# Mutating a minibinder against the toxin RelE

The target is the addiction module toxin RelE from unclassified Candidatus Peregrinibacteria, possibly one domain of it.

Target sequence: MVIFKFTKYAKRQFLKFENDIQLRITDKLKYLKSHPDIFSILVLMKDSRFTTHRLRVGSYRLILRLNVHKKNYIEFIVVKAGDRREVYK

Starting minibinder: MSEEEIIREALKDGNVFTLDIDSPAFDEAREAYLRAKKEGKKDGARASFRIVIAAIFYPDEEEEEE

In silico complex, binder last:
């Protein structure tokens, strides 16, 4: 079971995206929830204690924290989201 | 200031939401949006999709307050 949670900040960012971007992101998240090995898709982030991975969706990025990793339960928290030129700042 | 402090504040109670993309309402809104986009009719389906997207964020209920 894979769960995606959003911080209040990340939720606000996501809700401002255009509908096409929102659709592409939710489709990607839904795909990850059914994928047998989501870590093969997510990109590991270097040199960060609290953000662990990123998800790429076109020019947009979701910056993730792997909060729980147990047998049959994986929980990611989206800490921030945005265009790749904005999200790393 | 520090990345740790920023993340800790963001993770406080009431600041974390679960996105329920498995809901039937979302599936219906998604399909309606895609159909309207293919047909060039975006306005109504876009508004419905935005409403549903916002409604499927559920706050995490933790512990009762004293």
């Amino acid at each position: 079971m894979v769960i995606f949670k959003f911080t209040k900040y990340a939720k606000r960012q996501f809700l401002k995206f255009e509908n096409d971007i929102q659709l592409r992101i939710t489709d990607k998240l839904k795909y990850l929830k059914s994928h047998p090995d989501i870590f093969s898709i997510l990109v590991l982030m270097k040199d960060s204690r609290f953000t662990t991975h990123r998800l790429r969706v076109g020019s947009y990025r979701l910056i993730l924290r792997l909060n729980v990793h147990k047998k049959n339960y994986i929980e990611f928290i989206v800490v921030k989201a945005g265009d790749r030129r904005e999200v790393y700042k | 200031m520090s990345e740790e402090e920023i993340i800790r504040e963001a993770l406080k109670d009431g600041n974390v939401f679960t996105l329920d993309i498995d809901s039937p309402a979302f599936d219906e809104a998604r399909e309606a949006y895609l159909r309207a986009k293919k047909e060039g009719k975006k306005d109504g389906a876009r508004a419905s999709f935005r409403i549903v997207i916002a409604a499927i964020f559920y706050p995490d209920e933790e512990e009762e307050e004293e």

The structures and binding effects described here are a model's predictions, presumably reasonable but never measured.

## E3L, E4I and I21V

The starting design is the first template. In its first helix, E3 hydrogen-bonds to target T51 and E4 rests on target F50, while loop residue I21 lies against target T26, L29, K30 and K33.

The calculation has no preference between this candidate and the template, which stays. L3 trades the hydrogen bond for contact with target M45, I4 still meets F50, and the shorter V21 loses L29. Gains and losses may cancel.

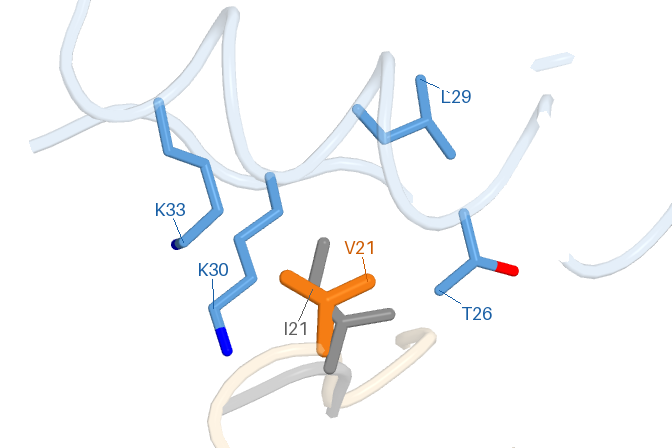
I21V beside target T26, L29, K30 and K33, with the old side chain gray, the new one orange and target residues blue. Each close-up shows one of several predicted models, with close polar atoms joined by dashes; the description keeps to bonds found in a majority of the models.

## V16Q, R30Y and F49Y

Binder V16, on the strand, touches target K5. In the second helix, R30 contacts target L23 and forms a salt bridge with target D27. In the third, F49 covers target N19 and L23.

This candidate is disfavored by the calculation and dropped. Q16 adds target I77, and Y49 exchanges L23 for target Q22. Y30 keeps L23 but, being uncharged, cannot make the salt bridge, which is one plausible cost.

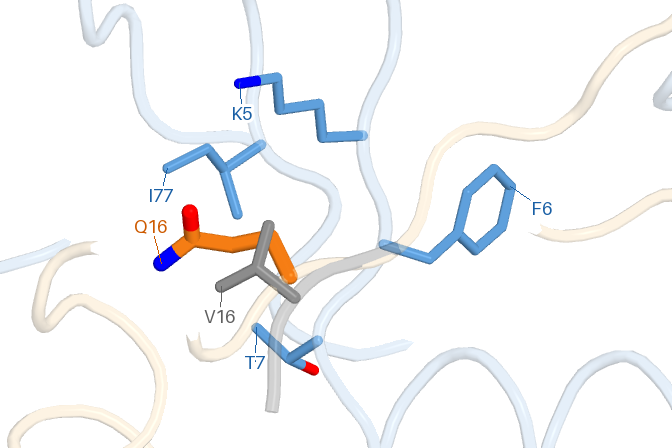
V16Q with target K5, F6, T7 and I77.

## Y33W, K37Y and R50E

On the binder's second helix, Y33 leans on target N19 and L23 and hydrogen-bonds to target D20, which also pairs with binder K37. R50, in the third helix, touches N19.

The mutations are neither favored nor disfavored, so the template stands. W33 contacts all three target residues without the hydrogen bond, Y37 finds no lasting partner, and E50 only grazes N19. The polar links to D20 seem dispensable here, perhaps because the larger ring compensates.

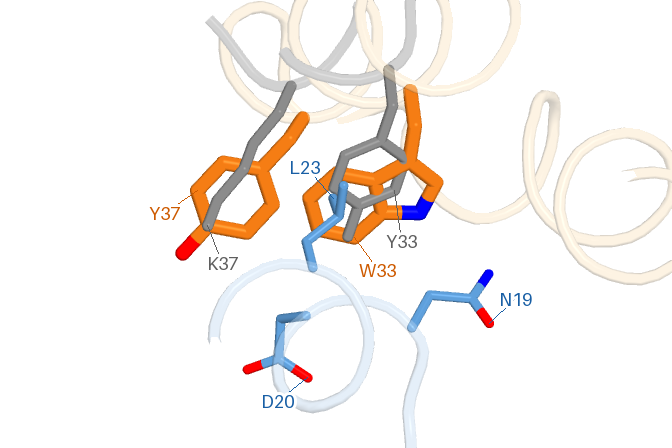
Y33W and K37Y near target N19, D20 and L23.

## E4V, L11T and A54I

In the binder's first helix, E4 meets target F50 and L11 meets target R65. A54, in the third helix, scarcely reaches target L15.

The calculation sees little difference, and the template is kept. V4 leaves F50, while T11 retains R65. I54 reaches L15 as binder F57 loses it, so the added bulk may merely replace an existing contact.

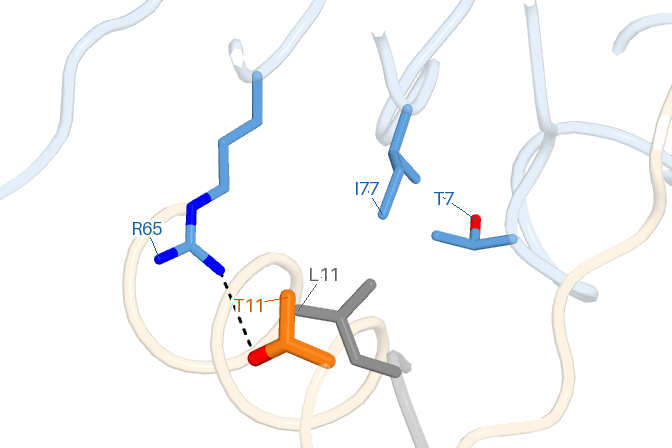
L11T with target T7, R65 and I77.

## N15D and F49M

Binder N15, in the loop before the strand, makes a backbone hydrogen bond with target K8. F49 lies over target N19 and L23.

The calculation favors this pair, and the candidate becomes the template. M49 keeps both contacts and adds target Q22, suggesting that a flexible chain suits this helical surface. D15 only brushes target F6, T7 and K8, though its charge may complement the nearby lysines. Neither mutation can be credited alone.

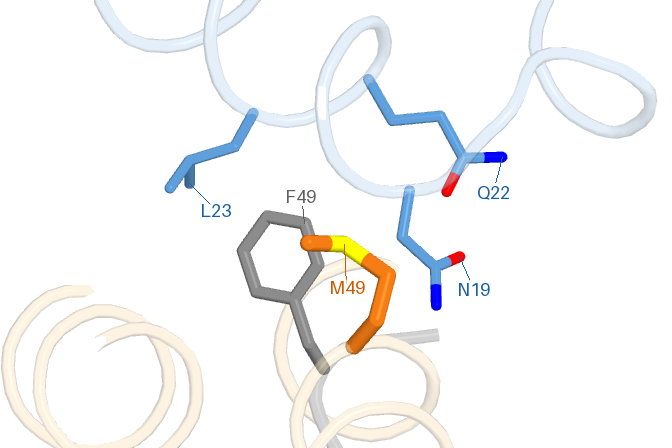
F49M against target N19, Q22 and L23.

## R30I and R46L

Binder R30 contacts target L23 and pairs with target D27. R46, in the third helix, hardly touches target N19.

This candidate is strongly disfavored and discarded. L46 remains marginal, and I30 keeps L23 without the salt bridge. Tyrosine lost the same bridge, so the positive charge at position 30 probably matters, although other mutations accompanied both substitutions.

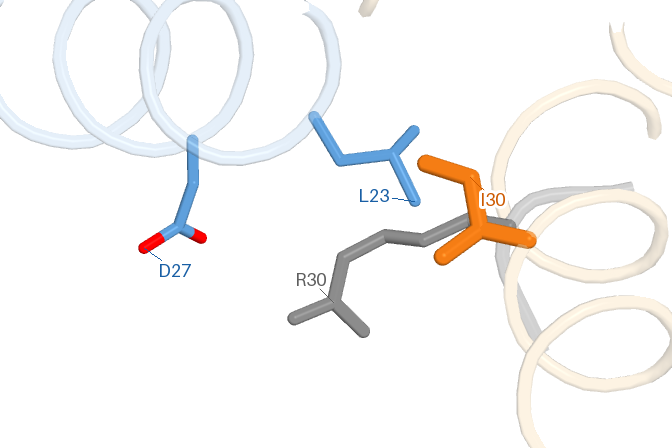
R30I beside target L23 and D27.

## E4V, F17W and L19V

Binder E4 rests on target F50. F17 and L19 form backbone hydrogen bonds with target F6 and F4, respectively, pairing with the target's strand. The F17 ring lies on target K8 and K11, and the L19 side chain on F6.

The calculation is indifferent, leaving the template in place. V4 holds F50, both backbone bonds survive, W17 adds target T7, and V19 adds side-chain contact with F4. Keeping an aromatic ring and a compact hydrophobic residue apparently preserves the arrangement.

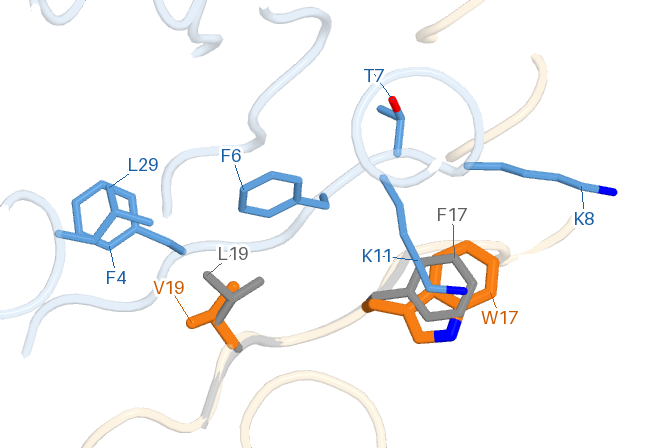
F17W and L19V among target F4, F6, T7, K8, K11 and L29.

## Y33F and F57M

Binder Y33 touches target N19 and L23 and hydrogen-bonds to target D20, including its backbone. F57, in the third helix, sits against target F6, K11 and F14.

The pair is heavily disfavored by the calculation and is not kept. F33 lacks the hydroxyl for those bonds, and binder K37 loses its bridge to D20. Similar losses were tolerated with W33, which casts suspicion on M57. It has the same neighbors as F57 but may fill this aromatic site less well.

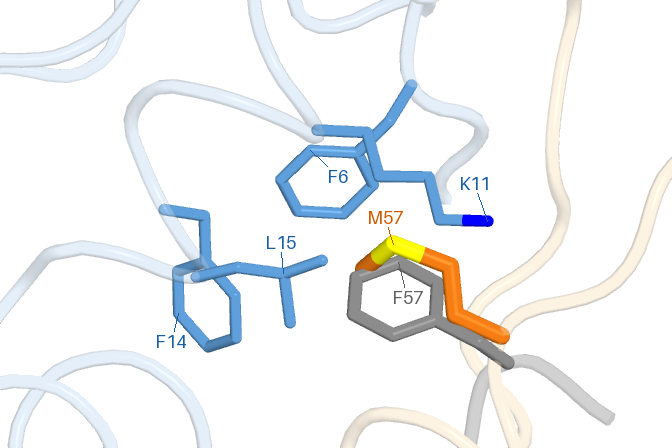
F57M with target F6, K11, F14 and L15.

## L11F and I21L

Binder L11 has no persistent target contact in this template. I21 lies against target L29, K30 and K33, with a backbone hydrogen bond to K30.

Together these mutations are favored, giving a new template. F11 reaches target N67 and I77, and L21 keeps the isoleucine's contacts. Binder D22 gains a salt bridge to K30 as binder D27 loses one. The larger ring plausibly helps by covering more of the target's sheet, though leucine may contribute too.

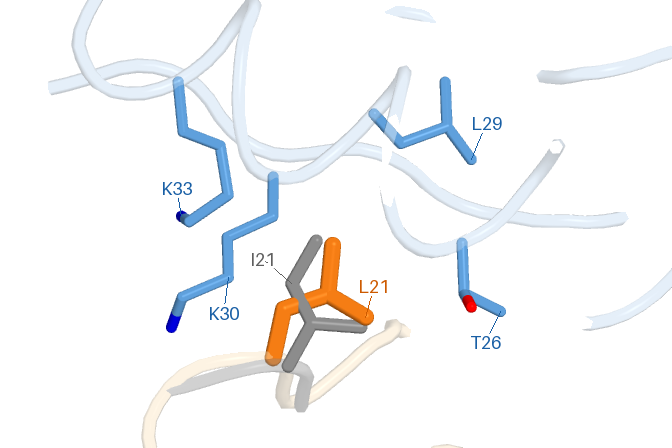
I21L beside target T26, L29, K30 and K33.

## L21E and D27N

Binder L21 nestles against target L29, K30 and K33. Binder D27, in the second helix, makes only faint contact with K30.

The calculation strongly disfavors the candidate, so the template stays. E21 forms a salt bridge with K33 and N27 hydrogen-bonds to K30, but position 21 loses L29 and K30, and binder D22 loses its K30 bridge. New polar bonds seem a poor substitute for hydrophobic contact with leucine and the lysines' carbon chains.

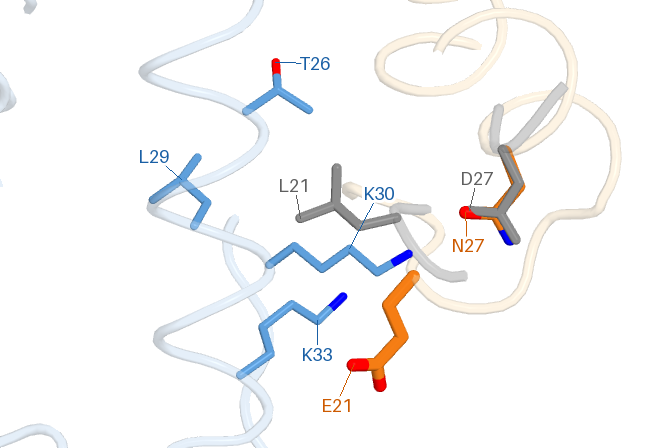
L21E and D27N near target T26, L29, K30 and K33.

## F17I and I53K

The ring of binder F17 spans target K8 and K11. I53, in the third helix, touches target F14 and L15.

These mutations are disfavored and left behind. I17 keeps the backbone bond to target F6 but loses K8, while K53 retains only L15. Less coverage of the lysines and a charge beside hydrophobic residues could each be responsible.

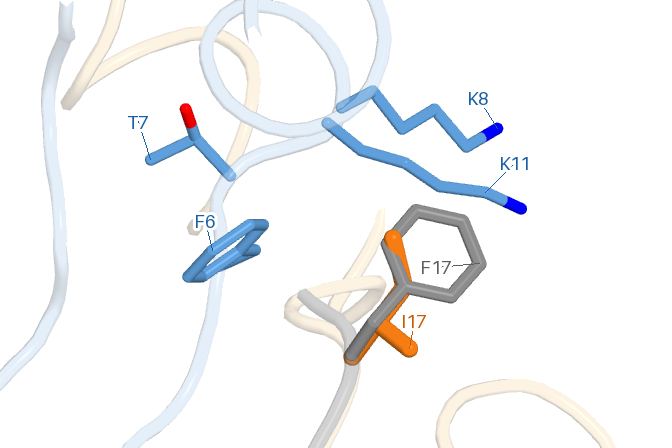
F17I with target F6, T7, K8 and K11.

## E4K, I7L and D15R

In the binder's first helix, E4 touches target F50, and I7 touches F50 and target V79. D15 now contacts target K8 and bonds to its backbone.

The calculation rates the candidate level with the template, which is retained. K4 stays on F50, L7 adds target R65, and R15 barely meets K8. With two charge reversals tolerated, neither position 4 nor 15 appears to need an acid.

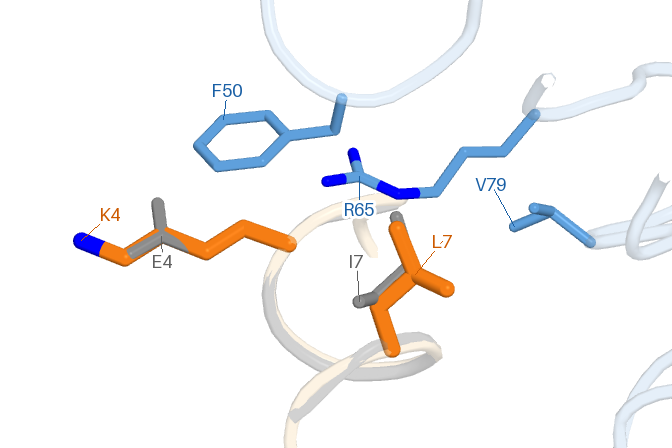
I7L and E4K beside target F50, R65 and V79.

## V16I, T18V and E66Q

On the binder's strand, V16 skims target K5 and F6, and T18 rests on K5. The terminal E66 has no stable target contact.

Favored by the calculation, this candidate takes over as the template. I16 and V18 both lie against K5, Q66 stays clear of the target, and binder Y58 gains a hydrogen bond to target K11. Branched hydrophobic residues suit strands and may cover the carbon chain of K5 better, though the individual effects are unresolved.

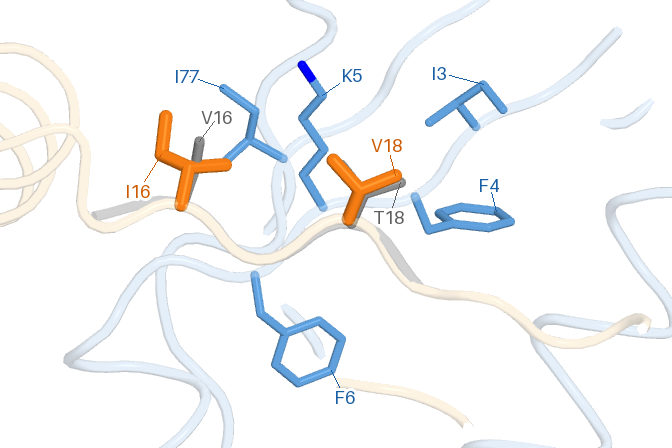
T18V and V16I along target I3, F4, K5, F6 and I77.

## D15N and F17R

Binder D15 touches target K8 and bonds to its backbone, while F17 covers K8 and target K11.

The calculation disfavors this pair, and the template holds. N15 still hydrogen-bonds to K8, but R17 brings positive charge close to both lysines, and binder Y58 loses K11. Repulsion is a likely cause, especially as position 15 has already tolerated losing its acid.

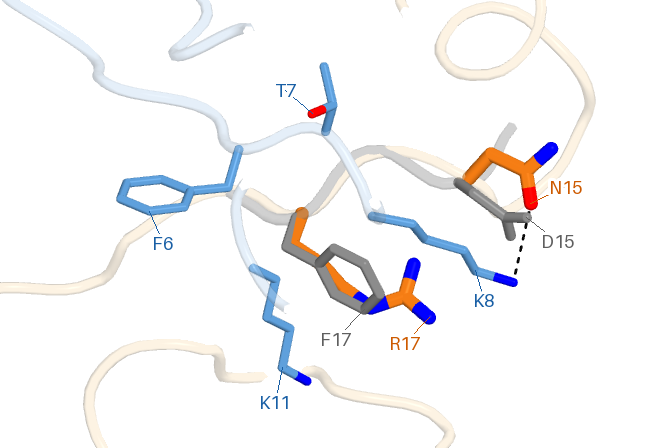
F17R and D15N near target F6, T7, K8 and K11.

## F17Y, L19W and I53W

Binder F17 lies on target K8 and K11. L19 touches target F4 and F6 and bonds to the F4 backbone, and I53 contacts target L15.

This combination is disfavored by a wide margin and set aside. Y17 keeps the ring's contacts. W19 loses F4 and its backbone bond, lying instead against target F6, F14, T26 and L29. W53 also reaches F14 and T26, and hydrogen-bonds to target Q22. Despite the added contacts, two tryptophans may crowd one region and disturb the strand pairing.

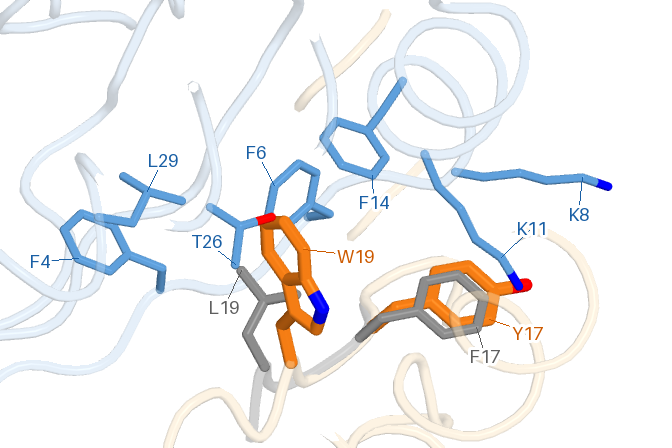
F17Y and L19W among target F4, F6, K8, K11, F14, T26 and L29.

## E4Q and I6T

In the binder's first helix, E4 meets target F50, and I6 touches target T7, Y9 and V79.

The candidate is disfavored by the calculation and not adopted. Q4 leaves F50, T6 keeps only Y9, and binder E3 loses its hydrogen bond to target T51. Because position 4 has tolerated several substitutions, the smaller, more polar threonine is the likelier cause.

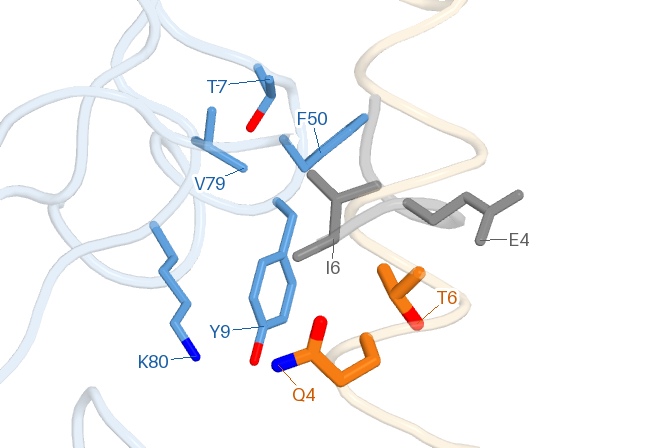
I6T and E4Q near target T7, Y9, F50, V79 and K80.

## What the predictions favor against RelE

The best design carries L11F, N15D, V16I, T18V, I21L, F49M and E66Q. The calculation strongly favors it over the start and predicts its interface with confidence.

Final minibinder: MSEEEIIREAFKDGDIFVLDLDSPAFDEAREAYLRAKKEGKKDGARASMRIVIAAIFYPDEEEEEQ

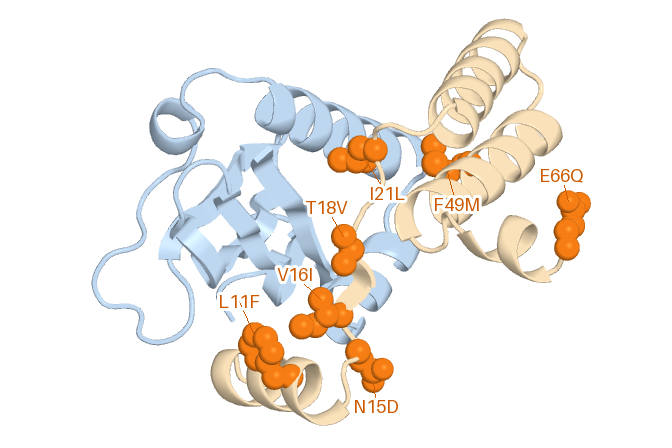
The final complex, with the target pale blue, the binder pale orange and side chains that differ from the start as orange spheres.

Because mutations came in groups, the preferences of single positions are inferences. The predictions favor a binder whose backbone pairs with target F4, F6 and K8. Along that stretch, they favor branched hydrophobic residues at binder positions 16 and 18 against target K5, an aromatic ring at 17 over target K8 and K11, and a compact hydrophobic residue at 19.

Around the strand, they favor hydrophobic residues at binder positions 6 and 7 near target V79, phenylalanine at 11 on target I77, and leucine at 21 against target L29. On the target's helices, the preferred binder residues are M49 across N19, Q22 and L23, I53 on L15, F57 by F14, and a large aromatic at 33 near D20. Binder R30 supplies the charge that appears most useful, opposite target D27, while positions 4 and 15 are permissive.

The predictions argue against positive charge at binder positions 17 and 53, an acid at 21, a small polar residue at 6, tryptophans at both 19 and 53, and removing the arginine at 30 or the ring at 57.